Our target is the ribosomal processing cysteine protease Prp from a Clostridiales bacterium.

Target sequence: MVKVIIFTNRGILRGFSISGHAGSAAAGKDIVCAAVSSAAYLVANTITDVIGIKAQPKVDEATMCLKLTKEKSIKAQVILKGFALHIKELEKAHPKNIKVIYGGVKNA

Starting antibody Fv, with heavy (HC) and light (LC) chains each numbered sequentially: VH: QVQLQESGPGLVKPSETLSVTCTVSGGSVSSSGAIWGWIRQPPGKGLEWIGSISYSGFANYNPSLKSRVTISVDTSKNQFSLKLSSVTAADTAVYYCARTRESNEAALFPNAPGAFVHWGQGTLVTVSS VL: DIQMTQSPSTLSASVGDSVTITCRASQSIDDFLAWYQQKPGKAPKLLIYKASKLESGVPSRFSGSGSGTEFTLTISSLQPDDFATYYCQQHTWRTYTFGQGTKLEIK

Predicted complex (target, then binder):
């Protein structure tokens, strides 16, 4: 199960948190991991290196987290909304492997 | 087991390009989930990360050195290399190559940065004036 | 850039003592921190990864703790072989940053 939290505050997307793994190493599970990780890197790289927002994503083998301040997140709404749409469509295609949750982000 | 060996020039003149090569044995520079790093240490001083390169060829550099550094991979020789241009005496150091811990290929982010586990013995490069 | 600051710069202790070395990050790095030991003339050796996980073959008298911005390496019951220089290192995204080092000397 891959869990995707999309951080939102008053309708503004603030980032995401991704955790878990695609379950067993059975056939078809690698596709889910590849799809989620590819989308996450696209968004993080676009924010940091194409838009040029000063941000520090955090990534290890099982997790990636990107949180933006309110001011920085306003500059990233297009890519974050695209991510939210894309990951929700992946959840529909793989409902046993992906769970998408919208969650609030505390100030700071 | 993966083994790393640096080879370098020993001595480089100021303003020239410093070049060090890391030869990999017991594994492949193309191994997925691997990040290959260059770290240096001036005599009597601390460790400084110079840069790293993923198996796919994407490099990241220390911002303080970025304008002078290039890291590359030669898959046919199973090597990765460091070039540092316009050197001064401040670039005199032991140069280490290193590789991160192996990543589980079934992991969600198998190319995530990690700690450096495999290290070469280091090679001293002196910049003489 | 994430800056890593170690304290103390030098620490004197005797065989059998317990010591703690501190590493601070300029911003949160969660648990994406490693500790290394280095002896003169040798390459660094990984001790701890993910702030608290012991690397294979490292004695259990080494332990790491912390998350966010403050981290500690603790060495209990010091042995003669433990007198060396210790470095912390962050690896949260694309760049790596070492602390400046802590030299552990025999008293």
């Amino acid at each position: 199960m891959v869990k995707v939290i999309i951080f939102t505050n008053r309708g503004i997307l603030r980032g995401f948190s991704i955790s878990g793994h695609a379950g067993s190493a059975a056939a078809g599970k690698d596709i889910v991991c590849a799809a989620v990780s590819s989308a996450a890197y696209l968004v993080a790289n676009t924010i940091t290196d194409v838009i040029g927002i000063k941000a520090q994503p955090k990534v290890d083998e099982a997790t990636m987290c990107l949180k933006l301040t309110k001011e920085k997140s306003i500059k990233a709404q297009v890519i974050l909304k695209g991510f939210a749409l894309h990951i929700k469509e992946l959840e529909k295609a793989h409902p046993k492997n992906i769970k998408v949750i919208y969650g609030g982000v505390k100030n700071a | 087991q993966v083994q790393l060996q640096e080879s370098g020039p020993g001595l480089v003149k100021p303003s020239e390009t410093l070049s060090v090569t890391c030869t990999v044995s017991g594994g492949s520079v193309s191994s997925s989930g691997a990040i290959w790093g260059w770290i240096r240490q001036p005599p009597g001083k601390g460790l400084e990360w110079i840069g790293s390169i993923s198996y796919s060829g994407f490099a990241n550099y220390n911002p303080s050195l970025k304008s002078r550094v290039t890291i590359s991979v030669d898959t046919s020789k199973n090597q990765f290399s460091l070039k540092l241009s316009s050197v001064t005496a401040a670039d005199t150091a032991v140069y280490y190559c290193a590789r991160t811990r192996e990543s589980n290929e079934a992991a969600l982010f198998p190319n995530a940065p990690g700690a450096f586990v495999h290290w070469g013995q280091g090679t001293l490069v002196t910049v003489s004036s | 850039d994430i800056q890593m600051t170690q304290s103390p710069s030098t620490l004197s202790a005797s065989v059998g003592d317990s010591v703690t070395i501190t590493c601070r990050a300029s911003q949160s790095i969660d648990d994406f921190l490693a500790w290394y030991q280095q002896k003169p003339g040798k390459a660094p050796k990984l001790l701890i990864y993910k702030a608290s996980k012991l690397e294979s073959g490292v004695p259990s008298r080494f332990s790491g703790s912390g998350s966010g911005t403050e981290f500690t390496l603790t060495i209990s019951s010091l042995q003669p072989d433990d007198f060396a220089t210790y470095y912390c290192q962050q690896h949260t995204w694309r760049t790596y940053t070492f602390g400046q080092g802590t030299k552990l000397e025999i008293k």

Every structure and binding effect here is a prediction, and nothing has been measured.

We begin with HC L108→R, which likely disfavors complex formation, and strongly so. This CDR-H3 leucine lies against target V2, S19 and C33 while its backbone hydrogen-bonds to that of target E61. Arginine keeps the backbone bond and adds hydrogen bonds with target G20, S37 and A62, but gives up the leucine's packing. Farther off, LC T92 loses its backbone bond to target V59, and LC W93 leaves target M64. A long, charged side chain seems a poor match for this largely nonpolar patch.

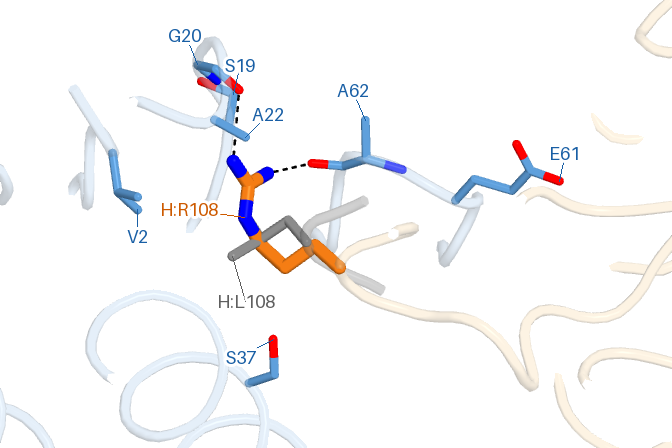
HC L108→R, with the old side chain in gray, the new one in orange, and target residues including V2, S19, G20, S37 and A62 in blue. These views use one predicted model apiece and draw its polar contacts as dashes; only those that persist from model to model count as bonds in the text.

Here's the takeaway for HC F109→Q: predicted binding deteriorates sharply. The phenylalanine nestles among target I18, helix residues S37 and Y41, and V59, E61, A62, T63 and M64, and it too pairs its backbone with target E61. With glutamine, no reliable pose emerges, so we have no new contacts to inspect. Presumably a flexible, polar amide cannot stand in for a ring in so hydrophobic a pocket.

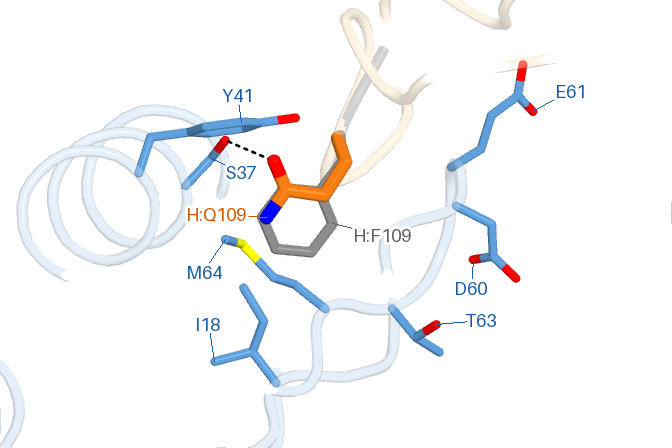
HC F109→Q among target I18, S37, Y41 and M64.

Now put HC F109→Y/LC K50→S in the binder: likely a far poorer binder than the running best. One substitution adds a hydroxyl to the ring in that pocket, and the other removes the CDR-L2 lysine that forms a salt bridge with target D60. The model cannot place this complex with confidence. Either change could be costly, and this step cannot separate them.

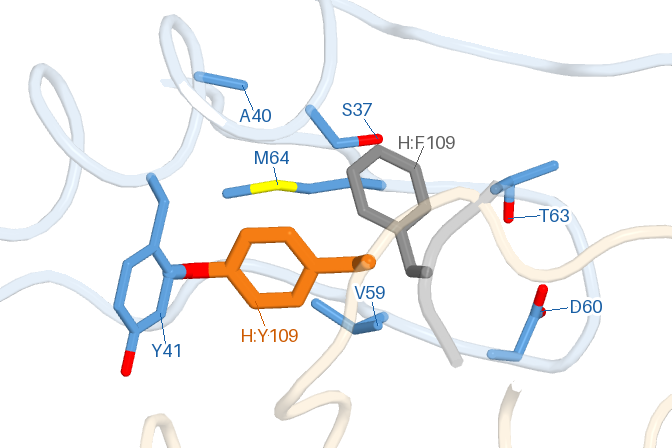
HC F109→Y near target S37, A40, Y41 and M64.

Next we consider HC L108→H, and predicted binding worsens. Histidine still touches target V2 and C33, keeps the backbone bond to target E61, and adds packing on target A62 and a hydrogen bond to the backbone of target G20. It loses target S19, however. LC W93 picks up target T48, while LC T92 again lets go of the target V59 backbone. Keeping part of the packing may explain why histidine costs less than arginine.

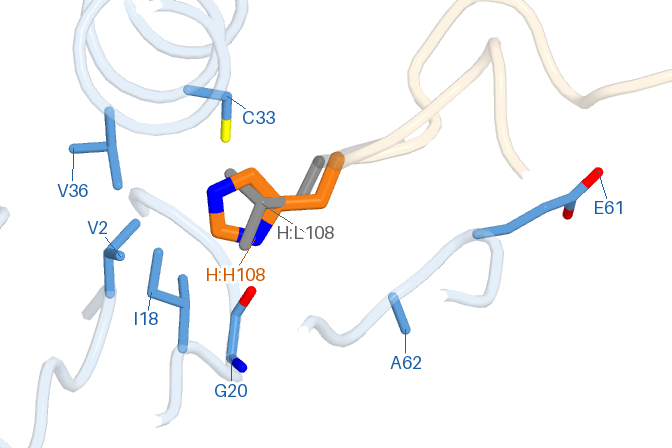
HC L108→H beside target V2, G20, C33 and A62.

HC L108→N likely disfavors complex formation. Asparagine is close to leucine in size, so here we are mostly looking at polarity. It holds the backbone bond to target E61, and it touches target A62 and hydrogen-bonds to its backbone, but the packing on target V2, S19 and C33 is gone. Notice the pattern: each polar replacement finds new hydrogen bonding, and none seems to make up for the leucine's nonpolar fit.

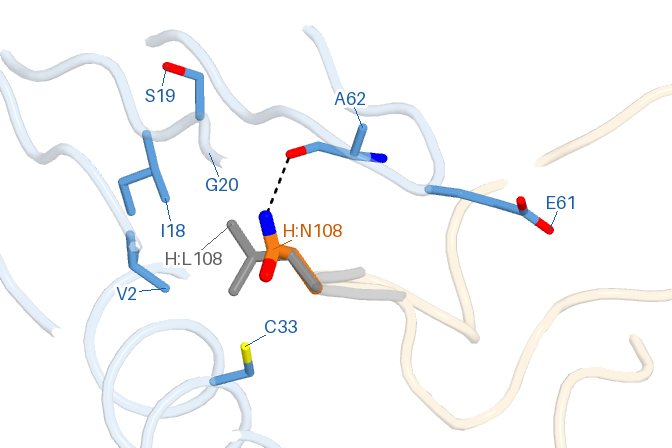
HC L108→N with target V2, S19, C33 and A62.

The takeaway for HC F109→L is that predicted binding deteriorates. Leucine still reaches target I18, S37, Y41, T63 and M64 and keeps the backbone pairing, but it loses target V59 and A62 while gaining D60. HC L108 picks up target I18. The light chain also loosens: LC I2 leaves target Q56, LC W93 leaves target M64, and LC T92 loses its bond to target V59. A smaller hydrophobic side chain can occupy the pocket, but apparently fills it less well than the flat ring.

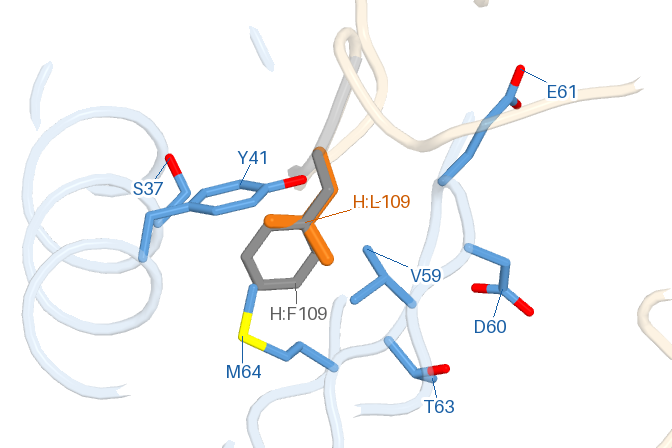
HC F109→L among target S37, Y41, V59 and M64.

With HC N111→F/LC D30→Y, we likely have a poorer binder than the running best. HC position 111 only grazes target Y41 with either residue. In CDR-L1, tyrosine still rests on target K58 and adds a hydrogen bond to the backbone of target Q56, but it cannot make the aspartate's salt bridge to that lysine. LC I2, F32 and T92 also lose contacts with target Q56, D60 and V59, respectively. The missing charge pair is a plausible cause, though neither substitution is tested alone.

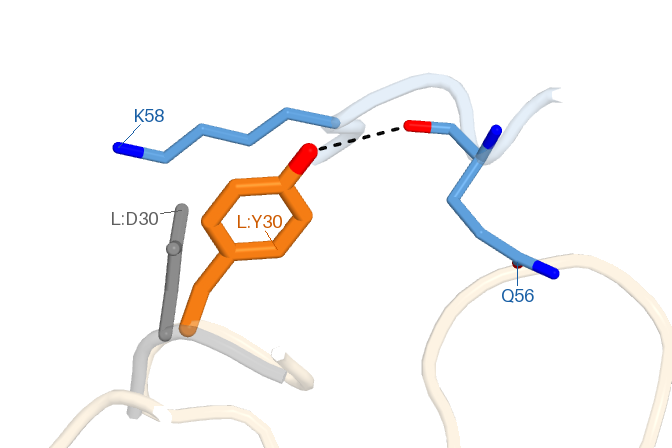
LC D30→Y beside target Q56 and K58, with the old binder laid onto the new pose.

We turn to HC F109→D, where predicted binding worsens greatly. No dependable pose replaces the phenylalanine's extensive packing. Aspartate is short and negatively charged, so it would probably leave the pocket underfilled while burying a charge close to target D60 and E61.

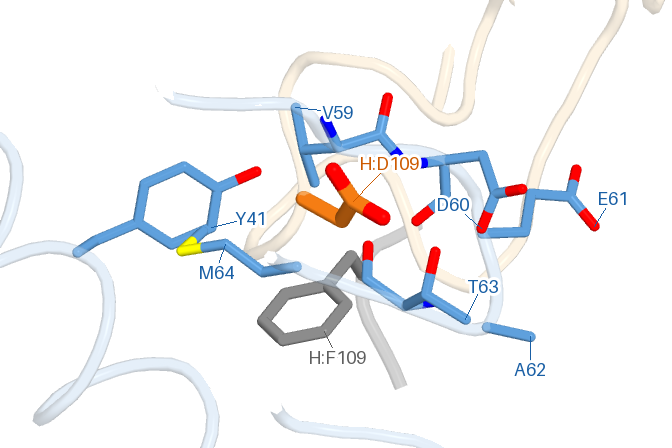
HC F109→D near target Y41, D60, E61 and M64, with the variant laid onto the earlier design's pose.

HC A106→W/HC F109→W likely disfavors complex formation by a wide margin. HC A106 has no stable contact with the target, whereas HC F109 is already closely surrounded. With both enlarged, the model settles on no convincing arrangement. Too much bulk in CDR-H3 is a reasonable guess, but we cannot divide the blame from this step.

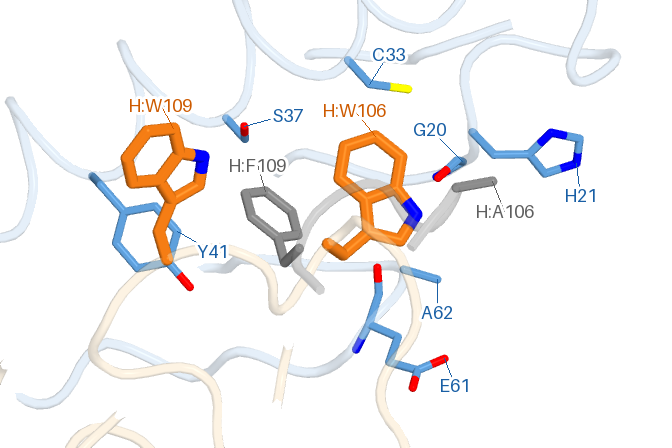
HC A106→W/HC F109→W near target H21, C33, S37 and Y41, with the variant laid onto the earlier design's pose.

Here's the takeaway for LC R94→K: predicted binding improves. This CDR-L3 arginine hydrogen-bonds to N45 and forms a salt bridge with D49, both on a target helix. Lysine does exactly the same. A positive charge suits the acidic partner in either case, and the contacts do not tell us why lysine is preferred. We carry it forward into the new running best.

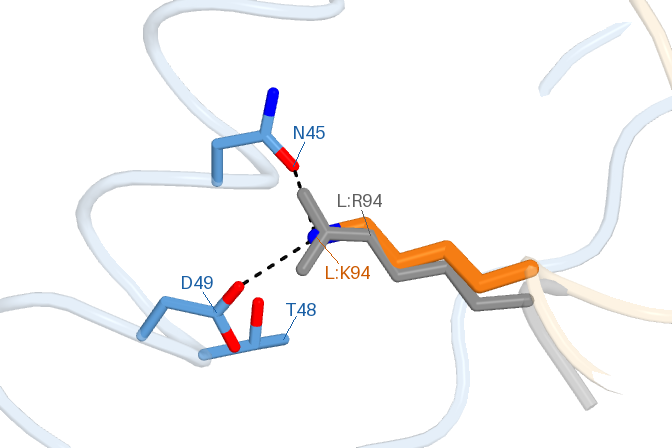
LC R94→K facing target N45, T48 and D49.

Add HC N104→S/HC A115→P to that design: likely a better binder than the running best. Going into this step, HC N104 only brushes target E61, whereas the serine hydrogen-bonds to it through its own backbone. HC position 115 has no lasting target contact before or after. Nearby, HC A106 gains a backbone pairing with target A22, and HC L108 reaches target G20. The smaller serine may let CDR-H3 settle closer, and proline may stiffen the loop, but the credit belongs to the pair. Both stay.

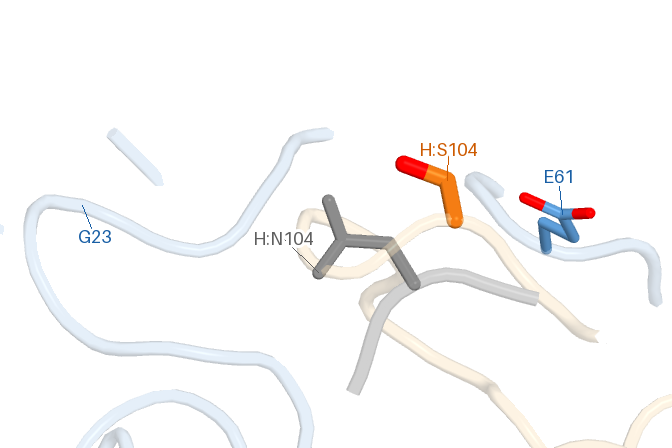
HC N104→S near target G23 and E61.

Our next substitution is HC E105→S, and predicted binding holds about level. Neither glutamate nor serine makes a persistent contact with the target, so this CDR-H3 charge appears to matter little. The running best keeps its glutamate.

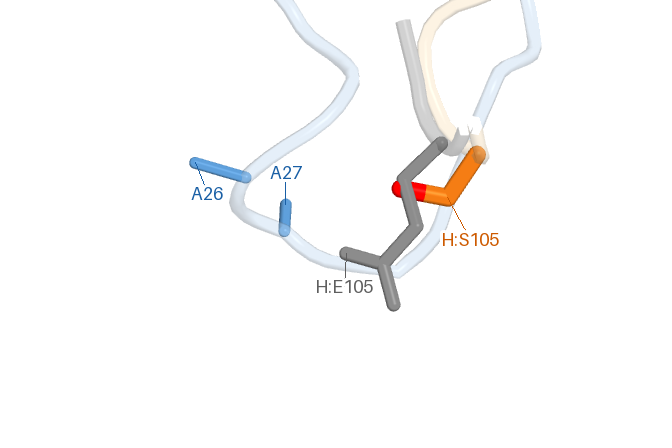
HC E105→S with target A26 and A27.

HC Y55→S/HC A106→G likely favors complex formation. HC position 55, in CDR-H2, has no steady hold on the target with either residue. The glycine gives up the alanine's backbone bond to target A22 and merely skims target H21 and A22, while HC L108 loses target G20. In exchange, the side chain of HC S104 gains a hydrogen bond to target E61. Glycine's flexibility might allow that adjustment, but these mixed changes do not clearly explain the gain, and neither substitution is isolated. Both join the running best.

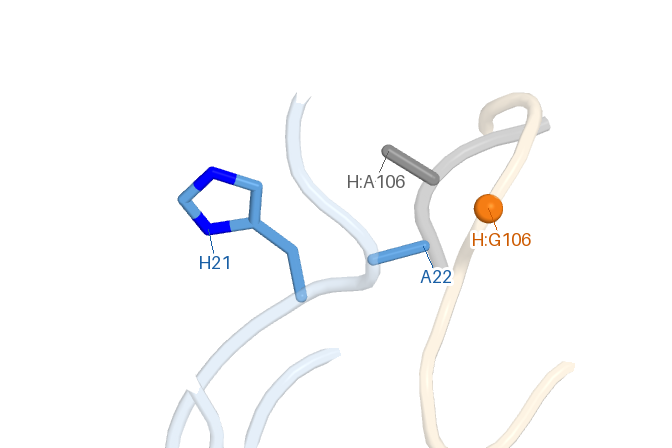
HC A106→G beside target H21 and A22.

For HC F109→Y, this time on its own, the takeaway is that predicted binding deteriorates steeply. Tyrosine keeps the backbone pairing and most of the ring's neighbors, gaining target D60 but losing target I18. Its hydroxyl shows no hydrogen bond, which suggests an unsatisfied polar group in a snug pocket. So tyrosine is costly even with LC K50 in place, and we still do not know what that lysine contributes alone.

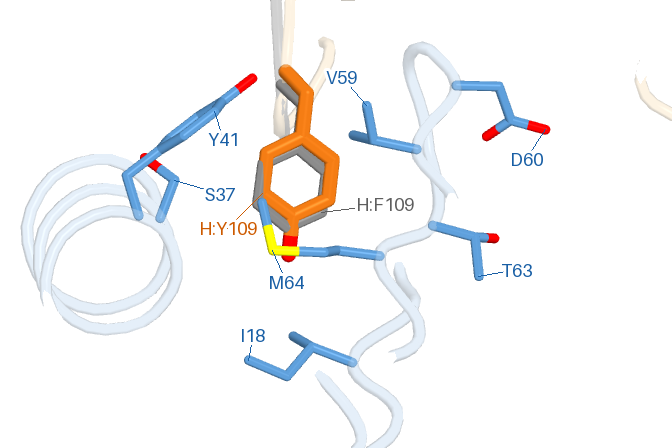
HC F109→Y among target I18, S37, Y41 and M64.

Put HC F109→W alone in the binder: likely a far poorer binder than the running best. Tryptophan retains all of the phenylalanine's contacts, reaches target A40 and hydrogen-bonds to the backbone of target I18, which HC L108 now touches too. Those contacts do not account for the loss. Perhaps the larger ring fits only with strain, a reminder that touching more need not mean fitting better.

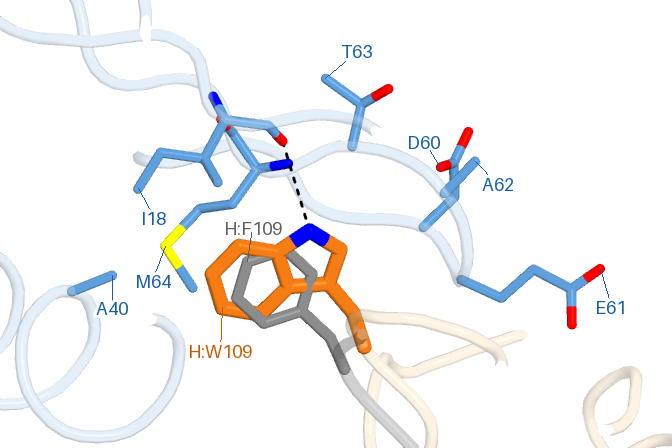
HC F109→W among target I18, A40, A62 and M64.

The best design overall therefore carries HC Y55→S/HC N104→S/HC A106→G/HC A115→P/LC R94→K. It has a confidently modelled interface and is predicted to bind far better than the start.

Final sequence: VH: QVQLQESGPGLVKPSETLSVTCTVSGGSVSSSGAIWGWIRQPPGKGLEWIGSISSSGFANYNPSLKSRVTISVDTSKNQFSLKLSSVTAADTAVYYCARTRESSEGALFPNAPGPFVHWGQGTLVTVSS VL: DIQMTQSPSTLSASVGDSVTITCRASQSIDDFLAWYQQKPGKAPKLLIYKASKLESGVPSRFSGSGSGTEFTLTISSLQPDDFATYYCQQHTWKTYTFGQGTKLEIK

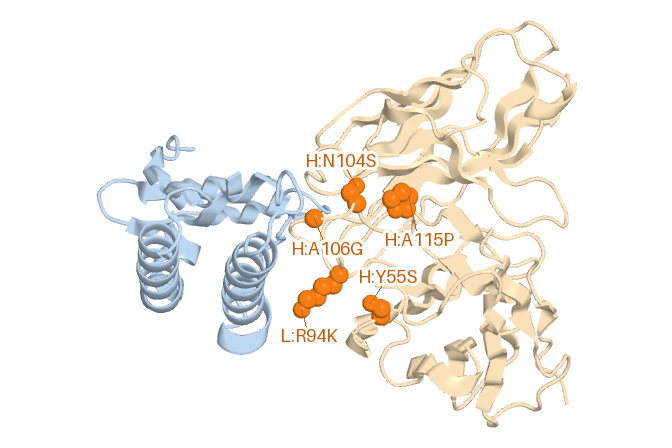
The whole final complex, with the target in pale blue, the binder in pale orange and side chains that differ from the start as orange spheres.

So what does this target want? Above all, the predictions favor phenylalanine at HC 109, in the pocket lined by target I18, S37, Y41, V59 and M64, and leucine at HC 108, against target V2, S19 and C33. Both pair their backbones with target E61. Polar replacements fare worse at either position, even when they add hydrogen bonds, and HC 109 also disfavors a smaller hydrophobic side chain, a larger ring or an added hydroxyl.

Around that core, the favored design matches charges: LC D30 with target K58, LC K50 with target D60, and lysine in preference to arginine at LC 94, with target D49. LC F32 and W93 supply aromatic packing around target V59, and LC T92 makes a backbone bond to it that several poorer variants lose. Of these light-chain positions, only 94 is tested alone.

The remaining predicted gains come in pairs, HC S104 with P115 and HC S55 with G106, at positions that touch the target lightly or not at all. The predictions favor making adjustments at those edges while leaving the leucine and phenylalanine in place.